The site on this thioesterase domain-containing protein from a Chloroflexota bacterium posed a problem of mixed chemistry. Its strands and an adjoining loop set hydrophobic side chains among charged and polar ones, so a binder had to cover the former without stranding the latter away from water. All structures and binding effects described here were computed and would need confirmation by experiment.

Target sequence: MSQPVEPPLGLSPFASLVGLCFTRVDREGTECVLAAEHRLLNVNGTVHGGVVYTMVDVGMGTALHVHLAPGERCATIETSISYLTAVSSGTLVCKSRLVHRSRALAVLESQVESDGRPVARARATFYISRGKPI

Starting minibinder: MTEEQKQEVRDLAKEQNEDFKAMIKAGMSKSRAIDIVAFVSADLVDGMDQDVKDYYFEVLQERLNN

The binder had 66 residues, so all higher numbers belong to the target. Helix 1 lay against target H100, L105 and the S102–R103 loop, helix 2 crossed I77, E78, T125 and Y127, and the connecting loop met R123. Each design was made from the best design so far and compared with it.

## Design 1

L12→N and E15→F in helix 1, with L44→F in helix 2, were predicted to weaken binding sharply. Originally, L12 rested on target R103, E15 formed a salt bridge with that arginine, and L44 touched A104. The variant could not be placed reliably on the target. Disturbing both sides of one target loop may have been too much, and the starting design was kept.

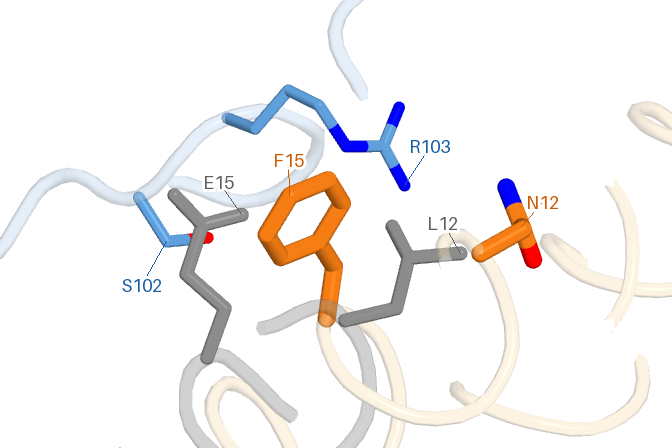
Binder E15→F and L12→N near target S102 and R103, with old side chains gray, new ones orange and target residues blue. In every panel, a dashed line is a polar contact in that particular model; the text follows the consensus of the predictions, so the two can differ.

## Design 2

Together, D43→L in helix 2 and F57→Y in helix 3 were predicted to strengthen binding. D43 had hydrogen-bonded to target Y127 and paired with K132, whereas leucine simply lay against Y127. A nonpolar neighbor may suit that ring, since it costs less to remove from water than a carboxylate. Position 57 made no lasting target contact, though its contribution could not be excluded. Both replacements were carried forward.

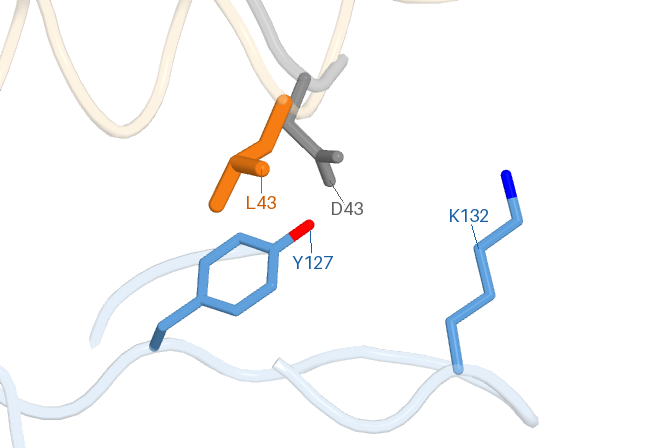
Binder D43→L beside target Y127 and K132.

## Design 3

M28→F in the connecting loop, with R32→L and V45→T in helix 2, left predicted binding about the same. M28 had only grazed the target, while phenylalanine settled against V107, R123 and T125. L32 still touched target E78 but gave up arginine's salt bridge, and position 45 stayed off the interface. Gains and losses may have cancelled, and nothing was adopted.

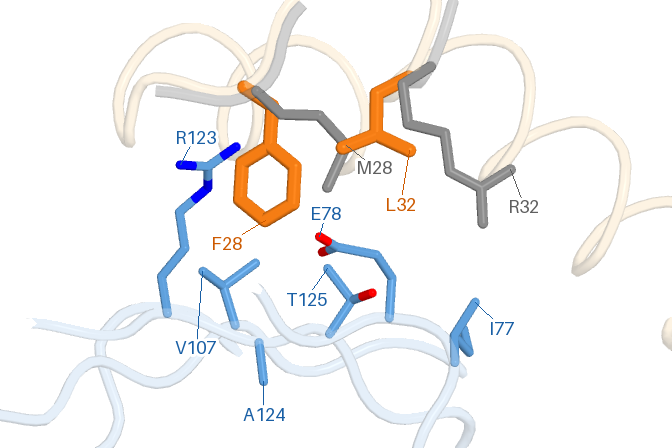
Binder M28→F and R32→L among target I77, E78, V107, R123, A124 and T125.

## Design 4

The combination of E15→Q and M23→V in helix 1 and R32→Q was predicted to weaken binding greatly. The neutral glutamines lost the salt bridges to target R103 and E78, and the shorter V23 scarcely reached L105 and T125, which methionine had covered. Closer contact by binder M28 evidently did not make up for loosening all three positions, and the design was dropped.

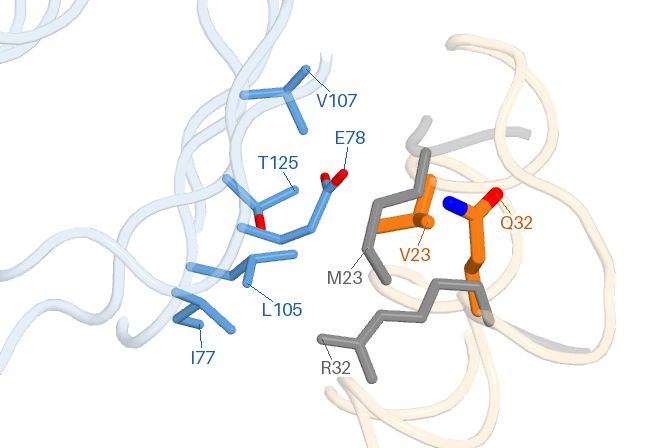
Binder M23→V and R32→Q near target I77, E78, L105, V107 and T125.

## Design 5

With R32→V, I36→V and L43→R, all in helix 2, predicted binding hardly changed. The valines kept contact with target E78 and I77 respectively, although the salt bridge to E78 disappeared. R43 lay against Y127 as leucine had, perhaps using its long aliphatic stem, while binder F39 gained contact with Y127 and M28 with T125. This face seemed tolerant, but design 2 remained the best design so far.

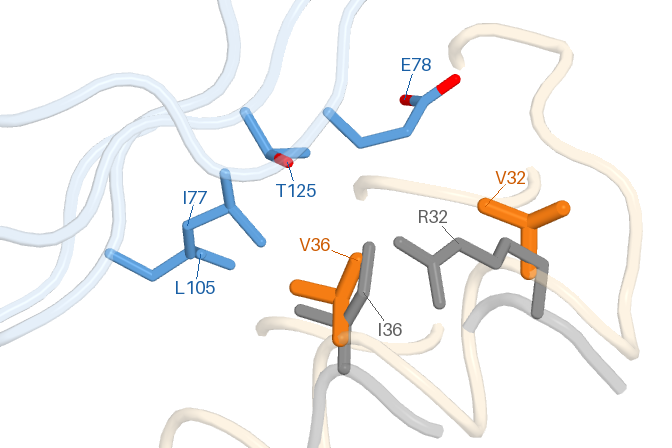
Binder I36→V and R32→V near target I77, E78, L105 and T125.

## Design 6

A large weakening of binding was predicted for D11→N, L12→M and A22→S, all in helix 1, and they were discarded. D11 had brushed target R103, L12 had leaned on it, and A22 had sat against H100. Serine is more polar than alanine and less favorable in a helix, which may have mattered, but without a dependable model of the complex the cause stayed unclear.

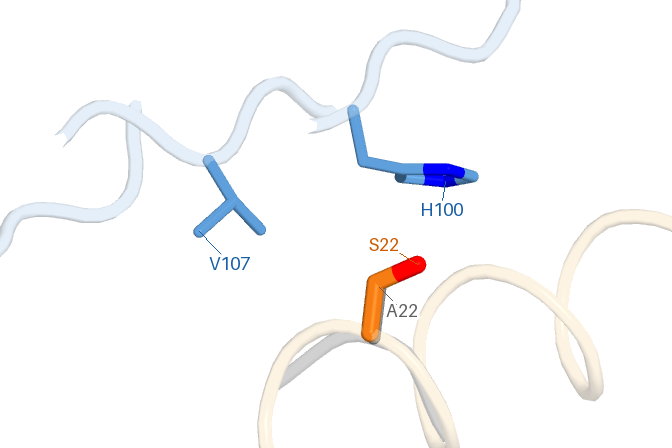
Binder A22→S beside target H100 and V107.

## Design 7

R32→E and V40→D in helix 2 were predicted to weaken binding severely. R32 had paired with target E78, and V40 had pressed against Y127. No convincing bound arrangement emerged. Plausibly, glutamate repelled E78 while aspartate brought a charge into a nonpolar contact, although neither was tested alone. Both were left behind.

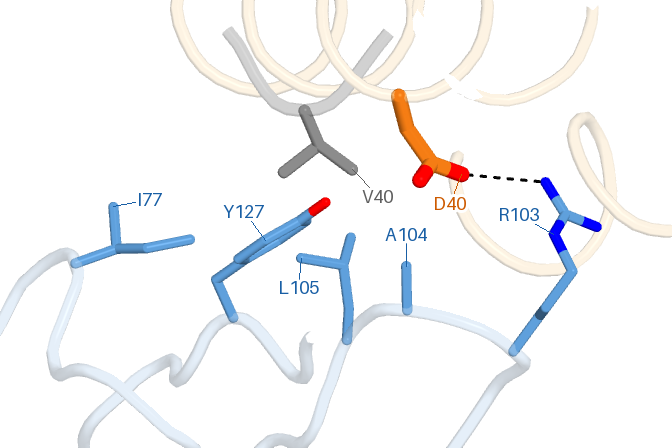
Binder V40→D among target I77, R103, A104, L105 and Y127.

## Design 8

Predicted binding was essentially unchanged by D11→N, E15→M and E18→Q in helix 1. N11 lost its faint contact with target R103, and position 18 still only skimmed H100. M15 gave up the salt bridge but lay along S102, R103 and A104, and binder A26 and M28 gained contact with R123. Nonpolar contact may therefore have substituted for the charge pair. None of these replacements was retained.

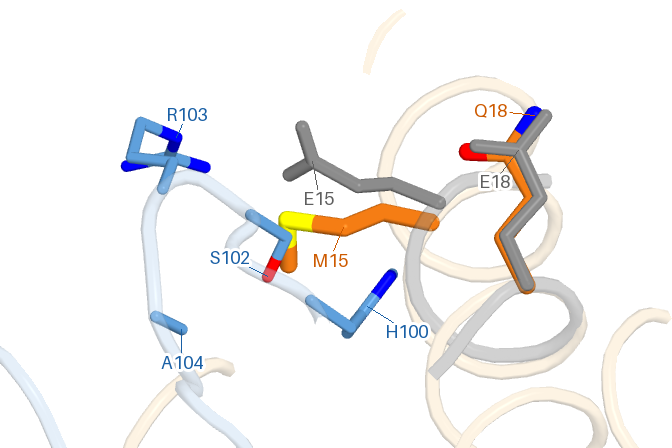
Binder E15→M and E18→Q near target H100, S102, R103 and A104.

## Design 9

E18→S in helix 1, L43→D in helix 2 and Y55→L in helix 3 were predicted to weaken binding, and were set aside. The restored aspartate regained its hydrogen bond to target Y127, but not the original salt bridge to K132. Position 18 remained marginal, and position 55 stayed clear of the target. This agreed with design 2 in favoring leucine over aspartate at 43, although other replacements accompanied both comparisons.

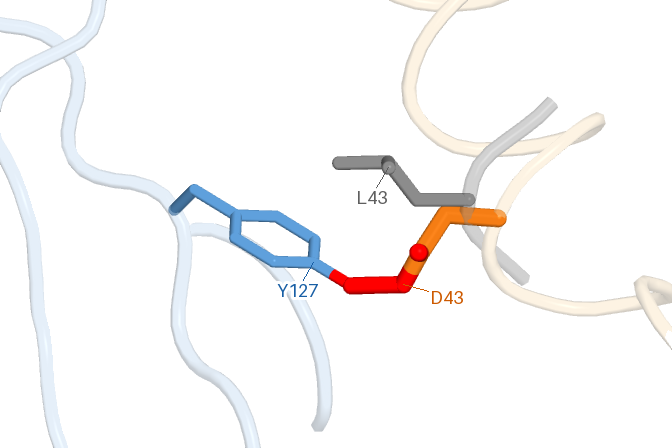
Binder L43→D beside target Y127.

## Design 10

For A26→S at the end of helix 1 and G27→A in the following loop, the prediction was much weaker binding. Both original residues had lightly touched target R123, and A26 also V107. Such faint contacts did not explain why the variant had no reliable placement. The turn may have needed a backbone shape that glycine adopts more easily than alanine. The pair was not kept.

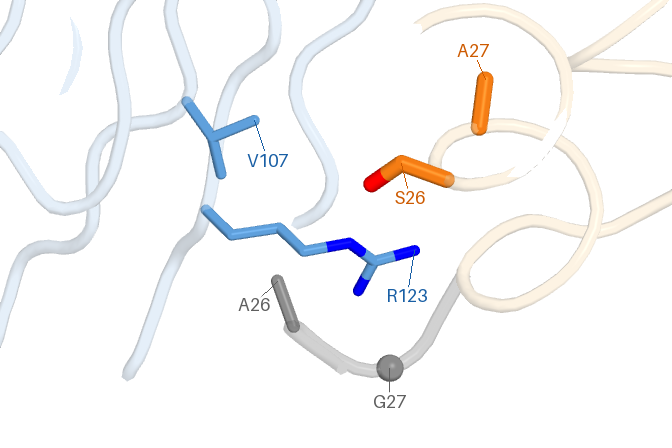
Binder A26→S and G27→A near target V107 and R123, with the variant laid onto the earlier design's pose.

## Design 11

Pairing A26→L with L44→A was predicted to weaken binding. L26 reached target V99 and V107, a natural match for leucine, and its backbone hydrogen-bonded to R123. In helix 2, however, A44 lost leucine's contact with A104 and only grazed Y127. That loss may have outweighed the gain, and design 2 stayed in place.

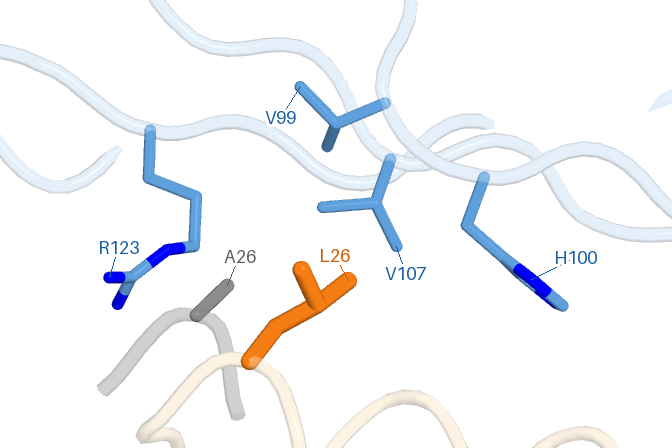
Binder A26→L near target V99, H100, V107 and R123.

## Design 12

A26→L, M28→F and R32→L were together predicted to strengthen binding. L26 covered target V99 and V107, while F28 lay on V107, R123 and T125, turning marginal contacts into a hydrophobic patch. L32 touched E78 without a salt bridge, and binder I36 also reached E78.

Unlike design 3, this design included L26 and kept V45; unlike design 11, it included F28 and L32 and kept L44. The benefit may thus have depended on the combination. All three replacements were carried forward into the new best design so far.

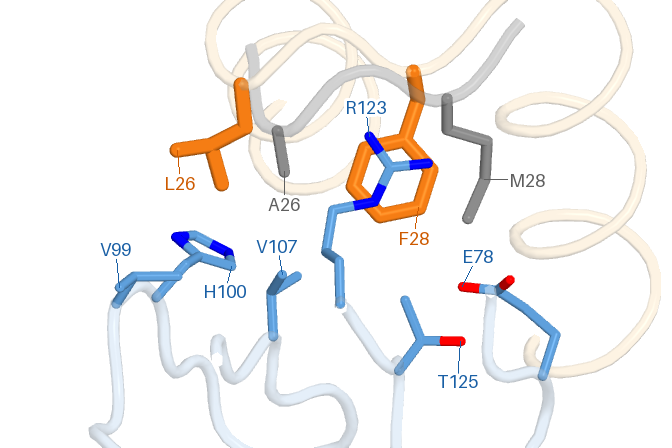
Binder M28→F and A26→L among target E78, V99, H100, V107, R123 and T125.

## Design 13

Binding was predicted to weaken with A22→R in helix 1 and D46→G in the loop after helix 2. Arginine touched target H100 just as alanine had, and position 46 stayed away from the target, so the contacts offered no explanation. A bulky cation may have fitted poorly beside the histidine, or glycine may have loosened the loop. Neither was adopted.

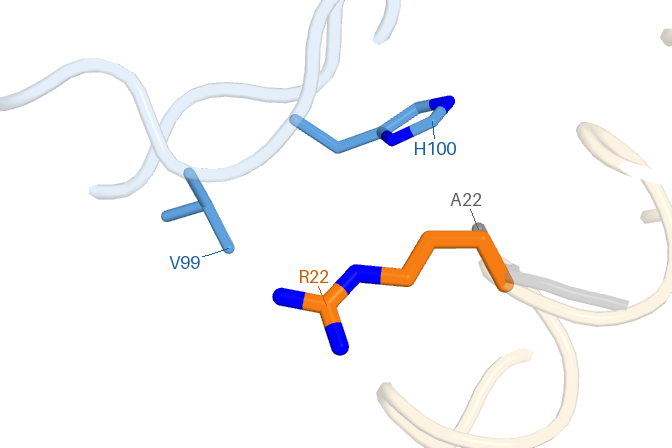
Binder A22→R beside target V99 and H100.

## Design 14

D19→I and M23→Y in helix 1 brought a steep drop in predicted binding strength. D19 had hydrogen-bonded to target H100 and S102, and both original residues had rested on L105. The variant gave no trustworthy complex and was abandoned. Isoleucine could not supply those hydrogen bonds, and a rigid tyrosine may not have fitted where methionine did.

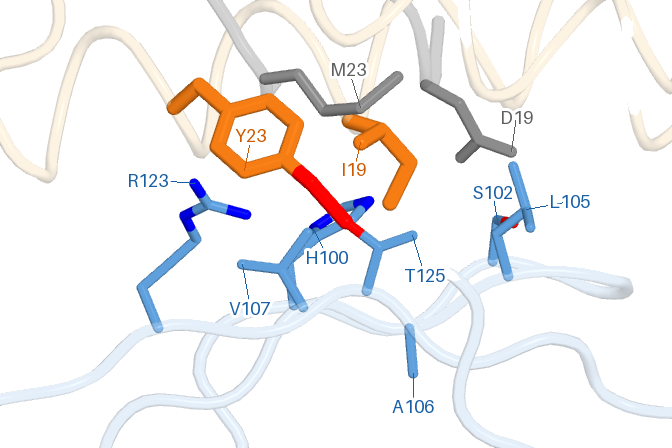
Binder D19→I and M23→Y among target H100, S102, L105, A106, V107, R123 and T125.

## Design 15

The set E15→Y, A22→R and L43→Y was predicted to weaken binding. E15 had held target R103 by a salt bridge and a hydrogen bond to its backbone, whereas tyrosine hardly reached it. R22 and Y43 kept their contacts with H100 and Y127, but binder L44 lost A104. A looser hold on that target loop was a plausible cause, and design 12 was retained.

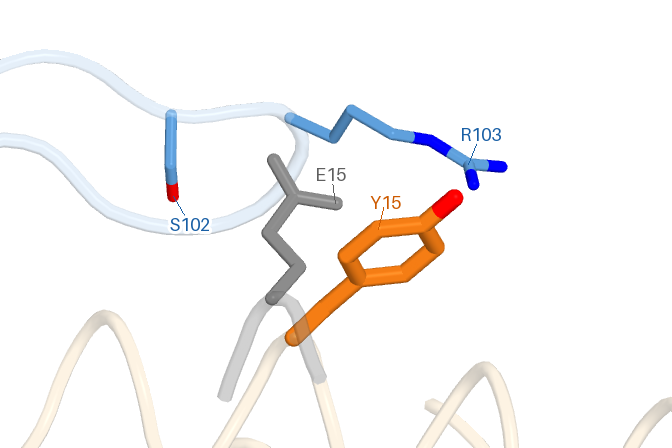
Binder E15→Y beside target S102 and R103.

## Design 16

D19→L, I36→H and L44→V were predicted to weaken binding drastically, and were not kept. Leucine removed the carboxylate that bonded to target H100 and S102, histidine put a polar ring where I36 had met I77, E78 and T125, and valine shortened the side chain facing A104. With no credible bound structure, their effects could not be separated.

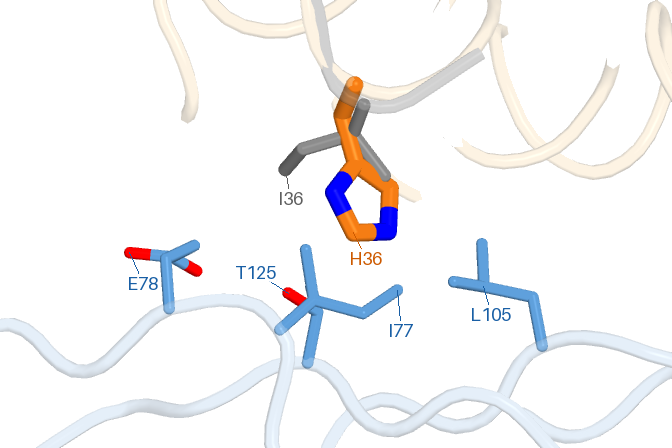
Binder I36→H near target I77, E78, L105 and T125, with the variant laid onto the earlier design's pose.

## What the predictions favored

Design 12 was the best overall, carrying A26→L, M28→F, R32→L, D43→L and F57→Y. It was predicted to bind far more strongly than the starting design, through a confidently modelled interface.

Final sequence: MTEEQKQEVRDLAKEQNEDFKAMIKLGFSKSLAIDIVAFVSALLVDGMDQDVKDYYYEVLQERLNN

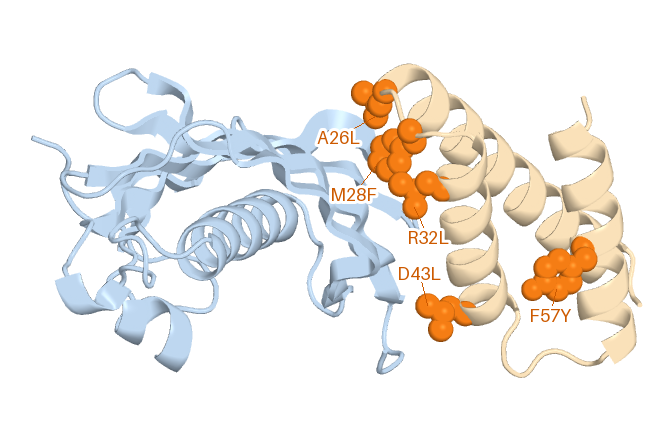
The final complex, with the target pale blue, the binder pale orange and side chains that differ from the start as orange spheres.

The predictions favored polar anchors on helix 1: binder D19 for target H100 and S102, and E15 for R103, although methionine was tolerated at 15. Beside them, they favored a small A22 against H100 and a flexible M23 on L105. Elsewhere they favored hydrophobic cover, with L26 and F28 over V99, V107, R123 and T125, I36 and F39 on I77, V40 and L43 on Y127, and L44 on A104. L32 sufficed against E78, and the salt bridges to E78 and K132 appeared dispensable.

The predictions argued against hydrophobic residues at 19, aromatics at 15, arginine at 22, acids at 32, 40 and 43, shorter side chains at 23 and 44, and replacing G27. Because every design combined replacements, these cautions were inferences from groups of changes.